User: The target is a DUF433 domain-containing protein from Allokutzneria, possibly just one domain of it, and the binder is a 63-residue minibinder.

Target: MLTIDDAAFHLDIPLRAVRSWMRRELVEGVHAERLPLHALVQANFLRSLLKAGLSGTALADVAKDFGQLWPARHELVKAVSRKAKNVDFTQVLDEHVAFVSVDADGLPRAIRLRSYWEQGVAVVVDPRVADGQPVYEQSDVPVRDVVLAFLTGARPIDIAWEHSVQLEDVHGALRVHLELTHL

Starting binder: MSKLEYAKARFEVLKKFYDTVKAEHDDSKSYKELLEEIEKLMKKNKKLIKKFEKEEKKKKKKK

Where do they meet?

Model: The binder's two helices lie against a mostly helical site on the target. It includes the hydrophobic Phe150, Leu151, Leu174, Leu178 and Leu183, along with Arg155, His171 and Arg175. All structures and outcomes here are computed predictions, and none is a measurement of binding.

User: What does F17Y do in the binder's first helix?

Model: Predicted affinity is about the same. Phe17 sits against the target's Phe150, Leu151 and Leu178. Tyrosine trades Leu151 for Leu174 and hydrogen-bonds to His171, but the binder shifts, gaining some contacts and losing others, including Val21 against the target's Phe150. These changes may cancel out. The starting sequence remains the working design.

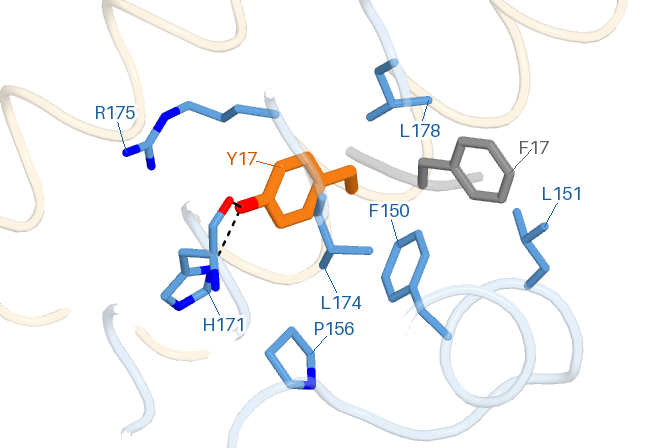
F17Y near the target's Phe150, His171 and Leu178, with the old side chain gray, the new one orange and target residues blue. Each close-up shows one of several predicted models, with close polar atoms joined by dashes; a bond that most other predictions lack is treated as absent in the text.

User: What about L14F, on the same helix?

Model: This mutant has lower predicted affinity. Leu14 rests on the target's Leu183, whereas with phenylalanine the binder has no reliable placement. Both side chains are hydrophobic, so the rigid ring's shape may be the difficulty. Leucine stays.

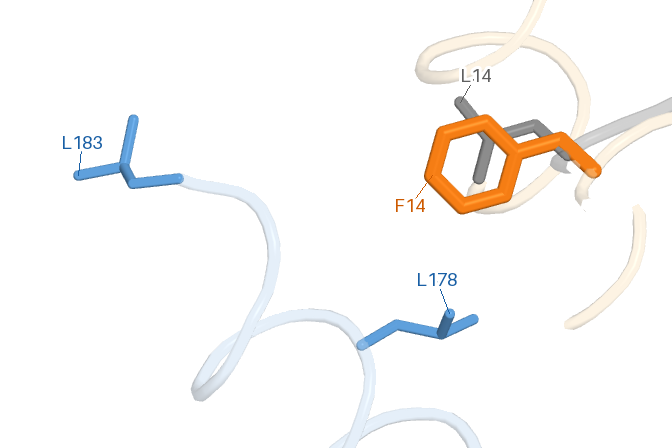
L14F beside the target's Leu178 and Leu183.

User: And T20Q?

Model: Predicted affinity is lower. The binder's Thr20 lies against the target's Arg155, and the glutamine mutant's position is too uncertain to read contacts from. A longer, flexible polar side chain may be a poor substitute for compact threonine, which is kept.

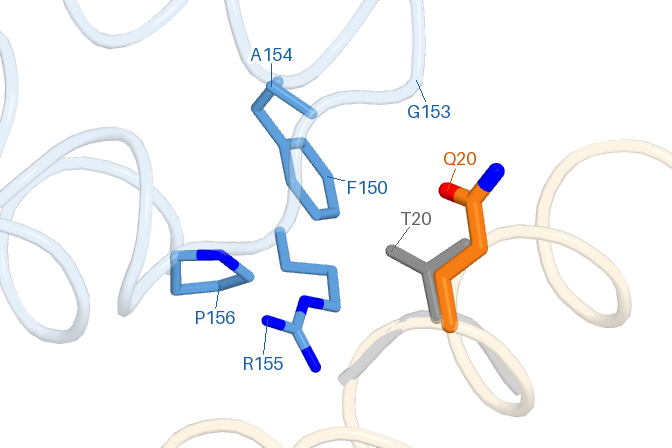
T20Q laid onto the earlier design's pose, near the target's Phe150, Arg155 and Pro156.

User: How does L14Y fare?

Model: It lowers predicted affinity. Tyrosine replaces the leucine touching the target's Leu183, and no dependable binding arrangement emerges. With or without a hydroxyl, an aromatic ring seems ill suited to this position, so Leu14 remains.

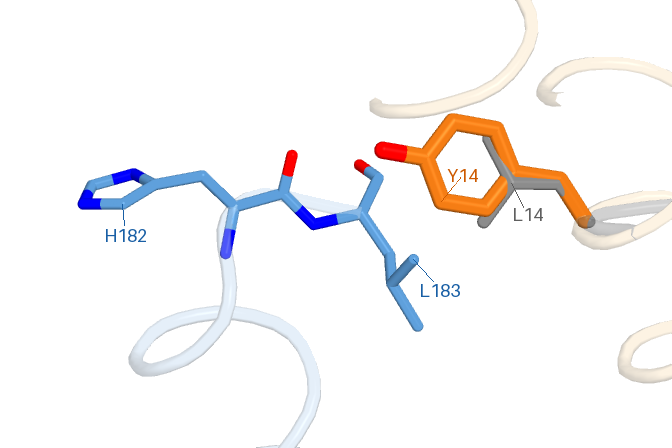
L14Y overlaid on the earlier design's pose, beside the target's His182 and Leu183.

User: What happens with E37D in the binder's second helix?

Model: Predicted affinity is much higher. Glu37 touches the target's Leu178 but brings its negative charge close to the target's Glu179. Aspartate, one methylene shorter, gives up both and forms a salt bridge with the target's Arg175. Exchanging a repulsion for an attraction probably explains the gain. This mutant becomes the working design.

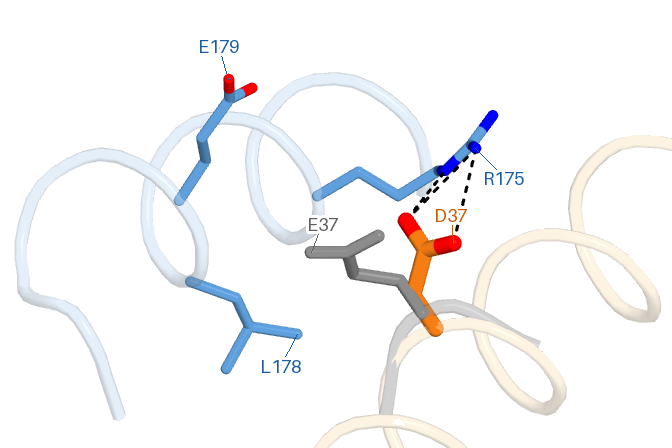
E37D with the target's Arg175, Leu178 and Glu179.

User: What does adding Y31A do?

Model: It raises predicted affinity. The binder's Tyr31 hydrogen-bonds to the target's His171 through its backbone, so alanine keeps that bond without the ring. Elsewhere, the binder's Glu24 now meets the target's Ile157, and Asp26 meets the target's Leu167. Removing bulk may let that region settle more closely. The working design is now Y31A+E37D.

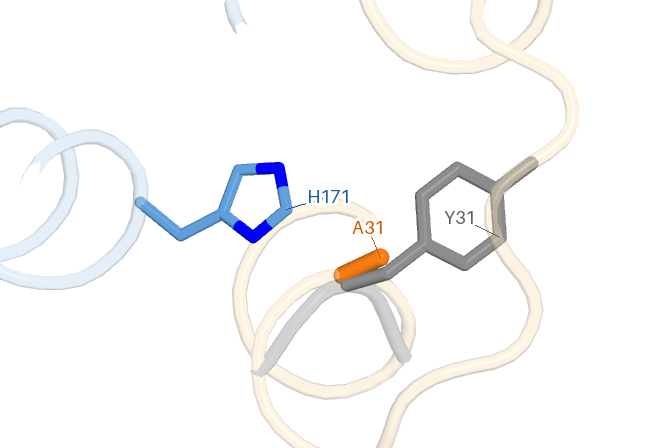
Y31A next to the target's His171.

User: And L34F, further along that helix?

Model: Predicted affinity is far lower. The binder's Leu34 nestles among the target's His171, Leu174 and Arg175, and with phenylalanine the complex cannot be modelled with confidence. The space probably fits a branched aliphatic side chain better than a broad, flat ring. Leu34 is retained.

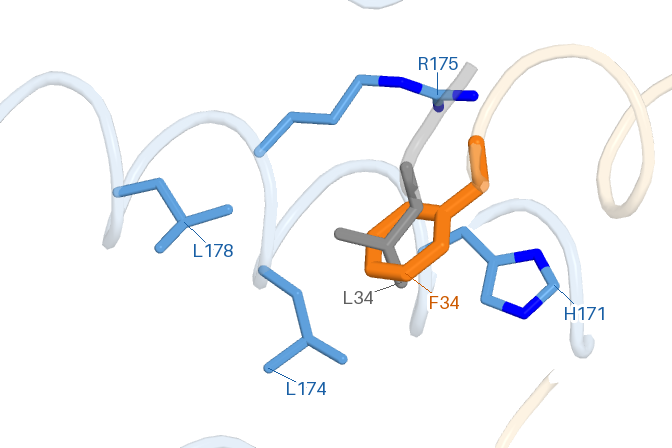
L34F among the target's His171, Leu174, Arg175 and Leu178.

User: What is the effect of S30D?

Model: The mutant's predicted affinity is much lower. The binder's Ser30 lies against the target's Glu168 and His171 and hydrogen-bonds to the histidine. Aspartate leaves the binding geometry uncertain, plausibly because it brings extra bulk and a negative charge next to Glu168. Serine stays.

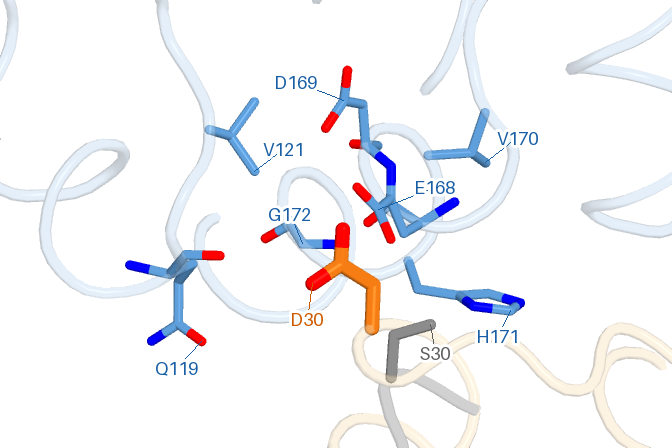
S30D placed on the earlier design's pose, near the target's Glu168, Asp169 and His171.

User: Back on the first helix, what about A23I?

Model: Predicted affinity is essentially unchanged. The binder's Ala23 makes a backbone hydrogen bond to the target's Arg155, while isoleucine has no consistent contact. The binder's Glu24 also loses its bond to the target's His171, and Asp26 leaves the target's Leu167. The contacts do not explain why these losses cost so little. Alanine is kept.

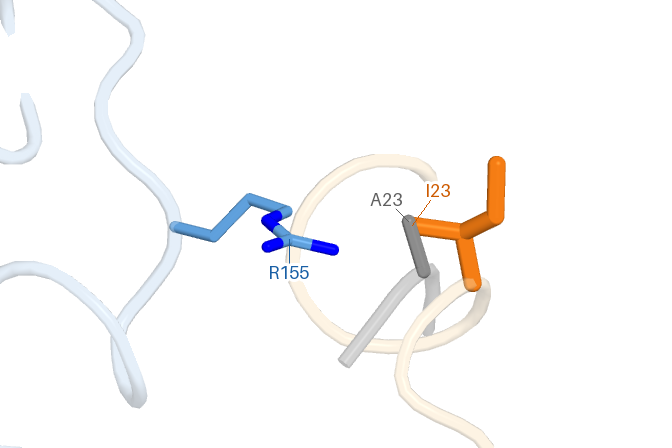
A23I beside the target's Arg155.

User: And E24D, next door?

Model: This replacement gives higher predicted affinity. The binder's Glu24 touches the target's Pro156 and Ile157 and hydrogen-bonds to His171. Aspartate stays against Ile157, bonds to its backbone and forms a salt bridge with the target's Arg155. The shorter acid seems better placed, enough to outweigh losing Pro156, His171 and the contact between the binder's Asp26 and the target's Leu167. The working design becomes E24D+Y31A+E37D.

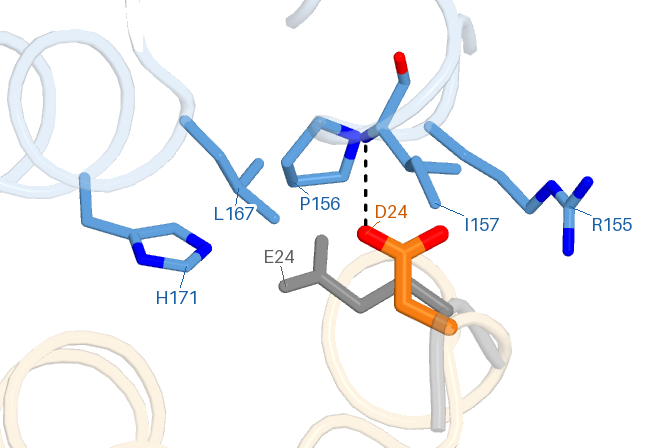
E24D with the target's Arg155, Pro156, Ile157 and His171.

User: What does I38V do in the second helix?

Model: There is little change in predicted affinity. The binder's Ile38 only grazes the target's Leu178, as does valine, so the missing carbon probably matters little. Contacts shuffle elsewhere, with the binder's Phe17 trading the target's Leu151 for Leu174, for example. The replacement is not adopted.

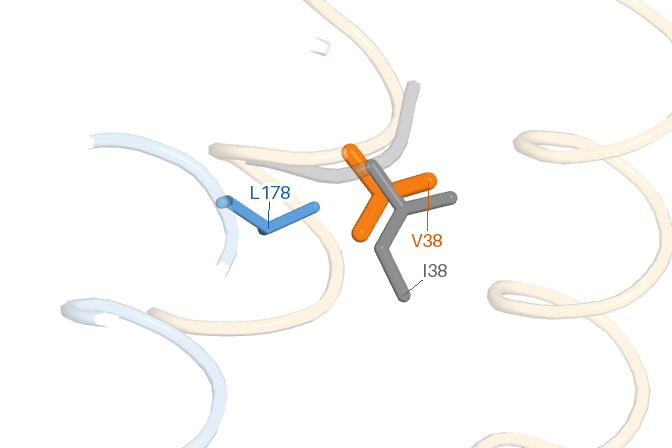
I38V near the target's Leu178.

User: How does D24T compare with the working design?

Model: Its predicted affinity is far lower. The binder's Asp24 engages both the target's Arg155 and the Ile157 backbone, and the threonine mutant has no trustworthy placement. Threonine is similar in size but neutral and branched, so the loss of the carboxylate is a likely cause. Aspartate remains.

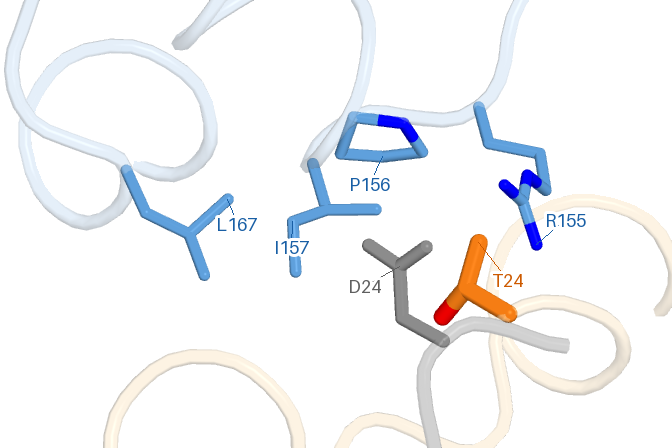
D24T near the target's Arg155, Pro156 and Ile157.

User: And D24Y?

Model: Predicted affinity is again much lower. Tyrosine cannot reproduce the salt bridge to the target's Arg155, and how this mutant would dock is unclear. With both a small and a large neutral residue faring badly, and glutamate trailing aspartate, the position appears to need a negative charge on a short side chain. Asp24 stays.

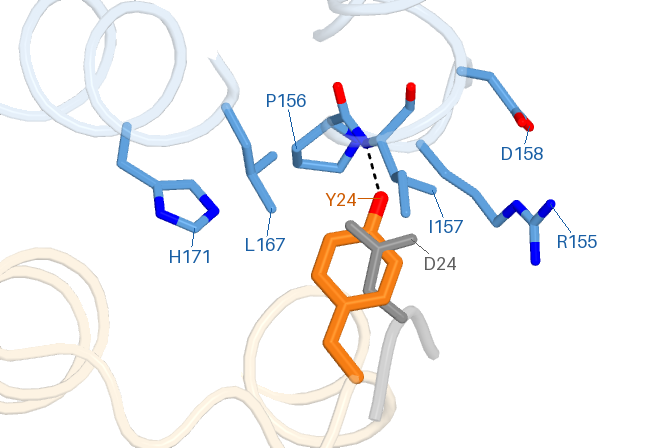
D24Y near the target's Arg155, Ile157, Asp158 and His171.

User: What about I38L?

Model: Predicted affinity holds level. Leucine makes fuller contact with the target's Leu178 than isoleucine does, without an evident benefit. Since valine, isoleucine and leucine perform alike, this binder position seems tolerant of aliphatic shape. The working design keeps Ile38.

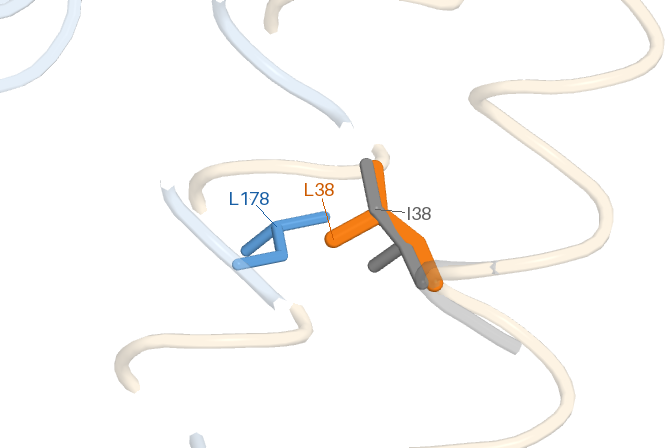
I38L beside the target's Leu178.

User: What does T20L do?

Model: It leaves predicted affinity about where it is. In the working design, Thr20 touches the target's Phe150 and Arg155. Leucine keeps both and extends to the target's loop residues Gly153 and Ala154, so a wider footprint does not necessarily help. Threonine is retained.

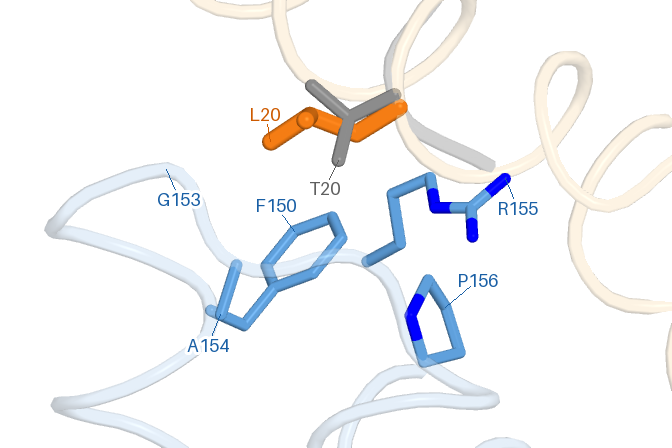
T20L with the target's Phe150, Gly153, Ala154 and Arg155.

User: And E33A, in the second helix?

Model: The predicted affinity is similar. The binder's Glu33 lies against the target's Arg175 and forms a salt bridge with it. Alanine keeps the contact but loses the bridge, while the binder's Asp37 now also packs against that arginine. Asp37 may be a sufficient charge partner by itself. Glu33 stays, as the mutant offers no gain.

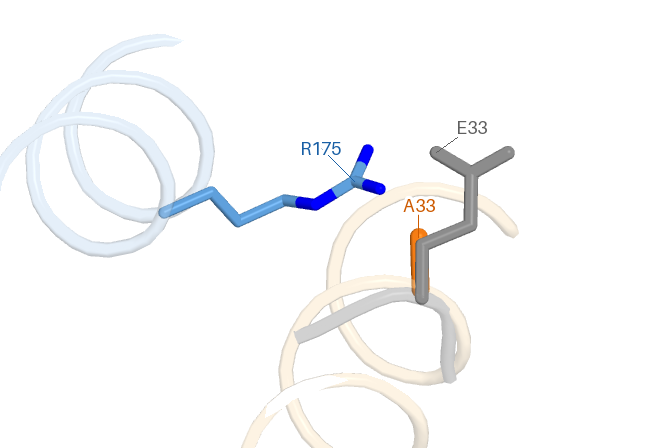
E33A beside the target's Arg175.

User: How does T20Y turn out?

Model: Predicted affinity is much lower. Tyrosine keeps threonine's contacts with the target's Phe150 and Arg155 and adds Pro156, so the contacts alone do not explain the drop. Given that leucine is tolerated and glutamine is not, this binder position may dislike long side chains with polar tips. Thr20 remains.

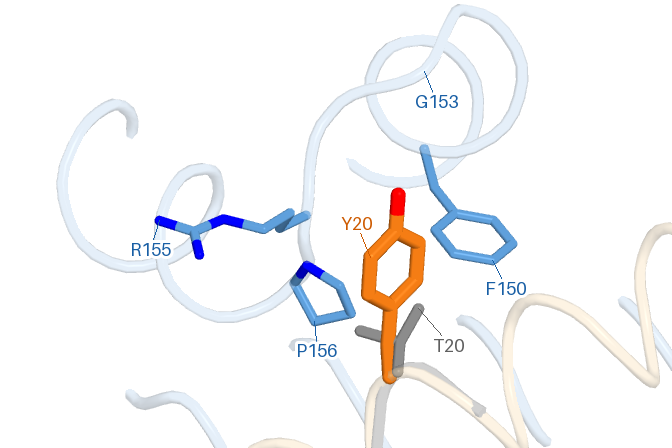
T20Y with the old binder laid onto the new pose, near the target's Phe150, Arg155 and Pro156.

User: Which design is best overall?

Model: It is E24D+Y31A+E37D, with much higher predicted affinity than the start and a confidently modelled interface.

Final binder: MSKLEYAKARFEVLKKFYDTVKADHDDSKSAKELLEDIEKLMKKNKKLIKKFEKEEKKKKKKK

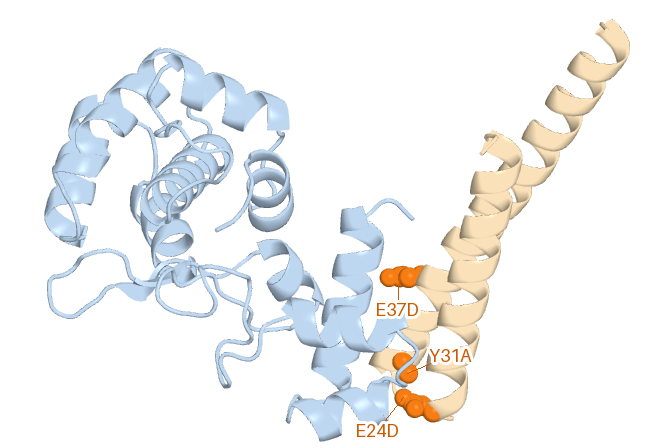
The final complex, with the target pale blue, the binder pale orange and the side chains that differ from the start as orange spheres.

User: So what does this target want from a binder?

Model: The predictions favor short acidic side chains on either side of a hydrophobic center. The binder's Asp24 pairs with the target's Arg155 and the Ile157 backbone, while Asp37 pairs with the target's Arg175 and avoids Glu179. Glutamate does less well at both positions, and the salt bridge from the binder's Glu33 appears dispensable.

In the center, the binder's Phe17 covers the target's Phe150, Leu151 and Leu178, with tyrosine an equal alternative, and Leu34 fits among the target's His171, Leu174 and Arg175. The binder's Arg10, Val21 and Leu41 add packing, though no mutant tests them. Near the target's His171, the predictions favor small binder residues: serine at 30 for its hydrogen bond, and alanine at 31, where the backbone does the bonding. Binder position 20 accepts threonine or leucine, and 38 accepts valine, isoleucine or leucine.

The binder replacements to avoid, as modelled, are aromatic rings at 14, phenylalanine at 34, glutamine or tyrosine at 20, aspartate at 30, and threonine or tyrosine in place of the acid at 24.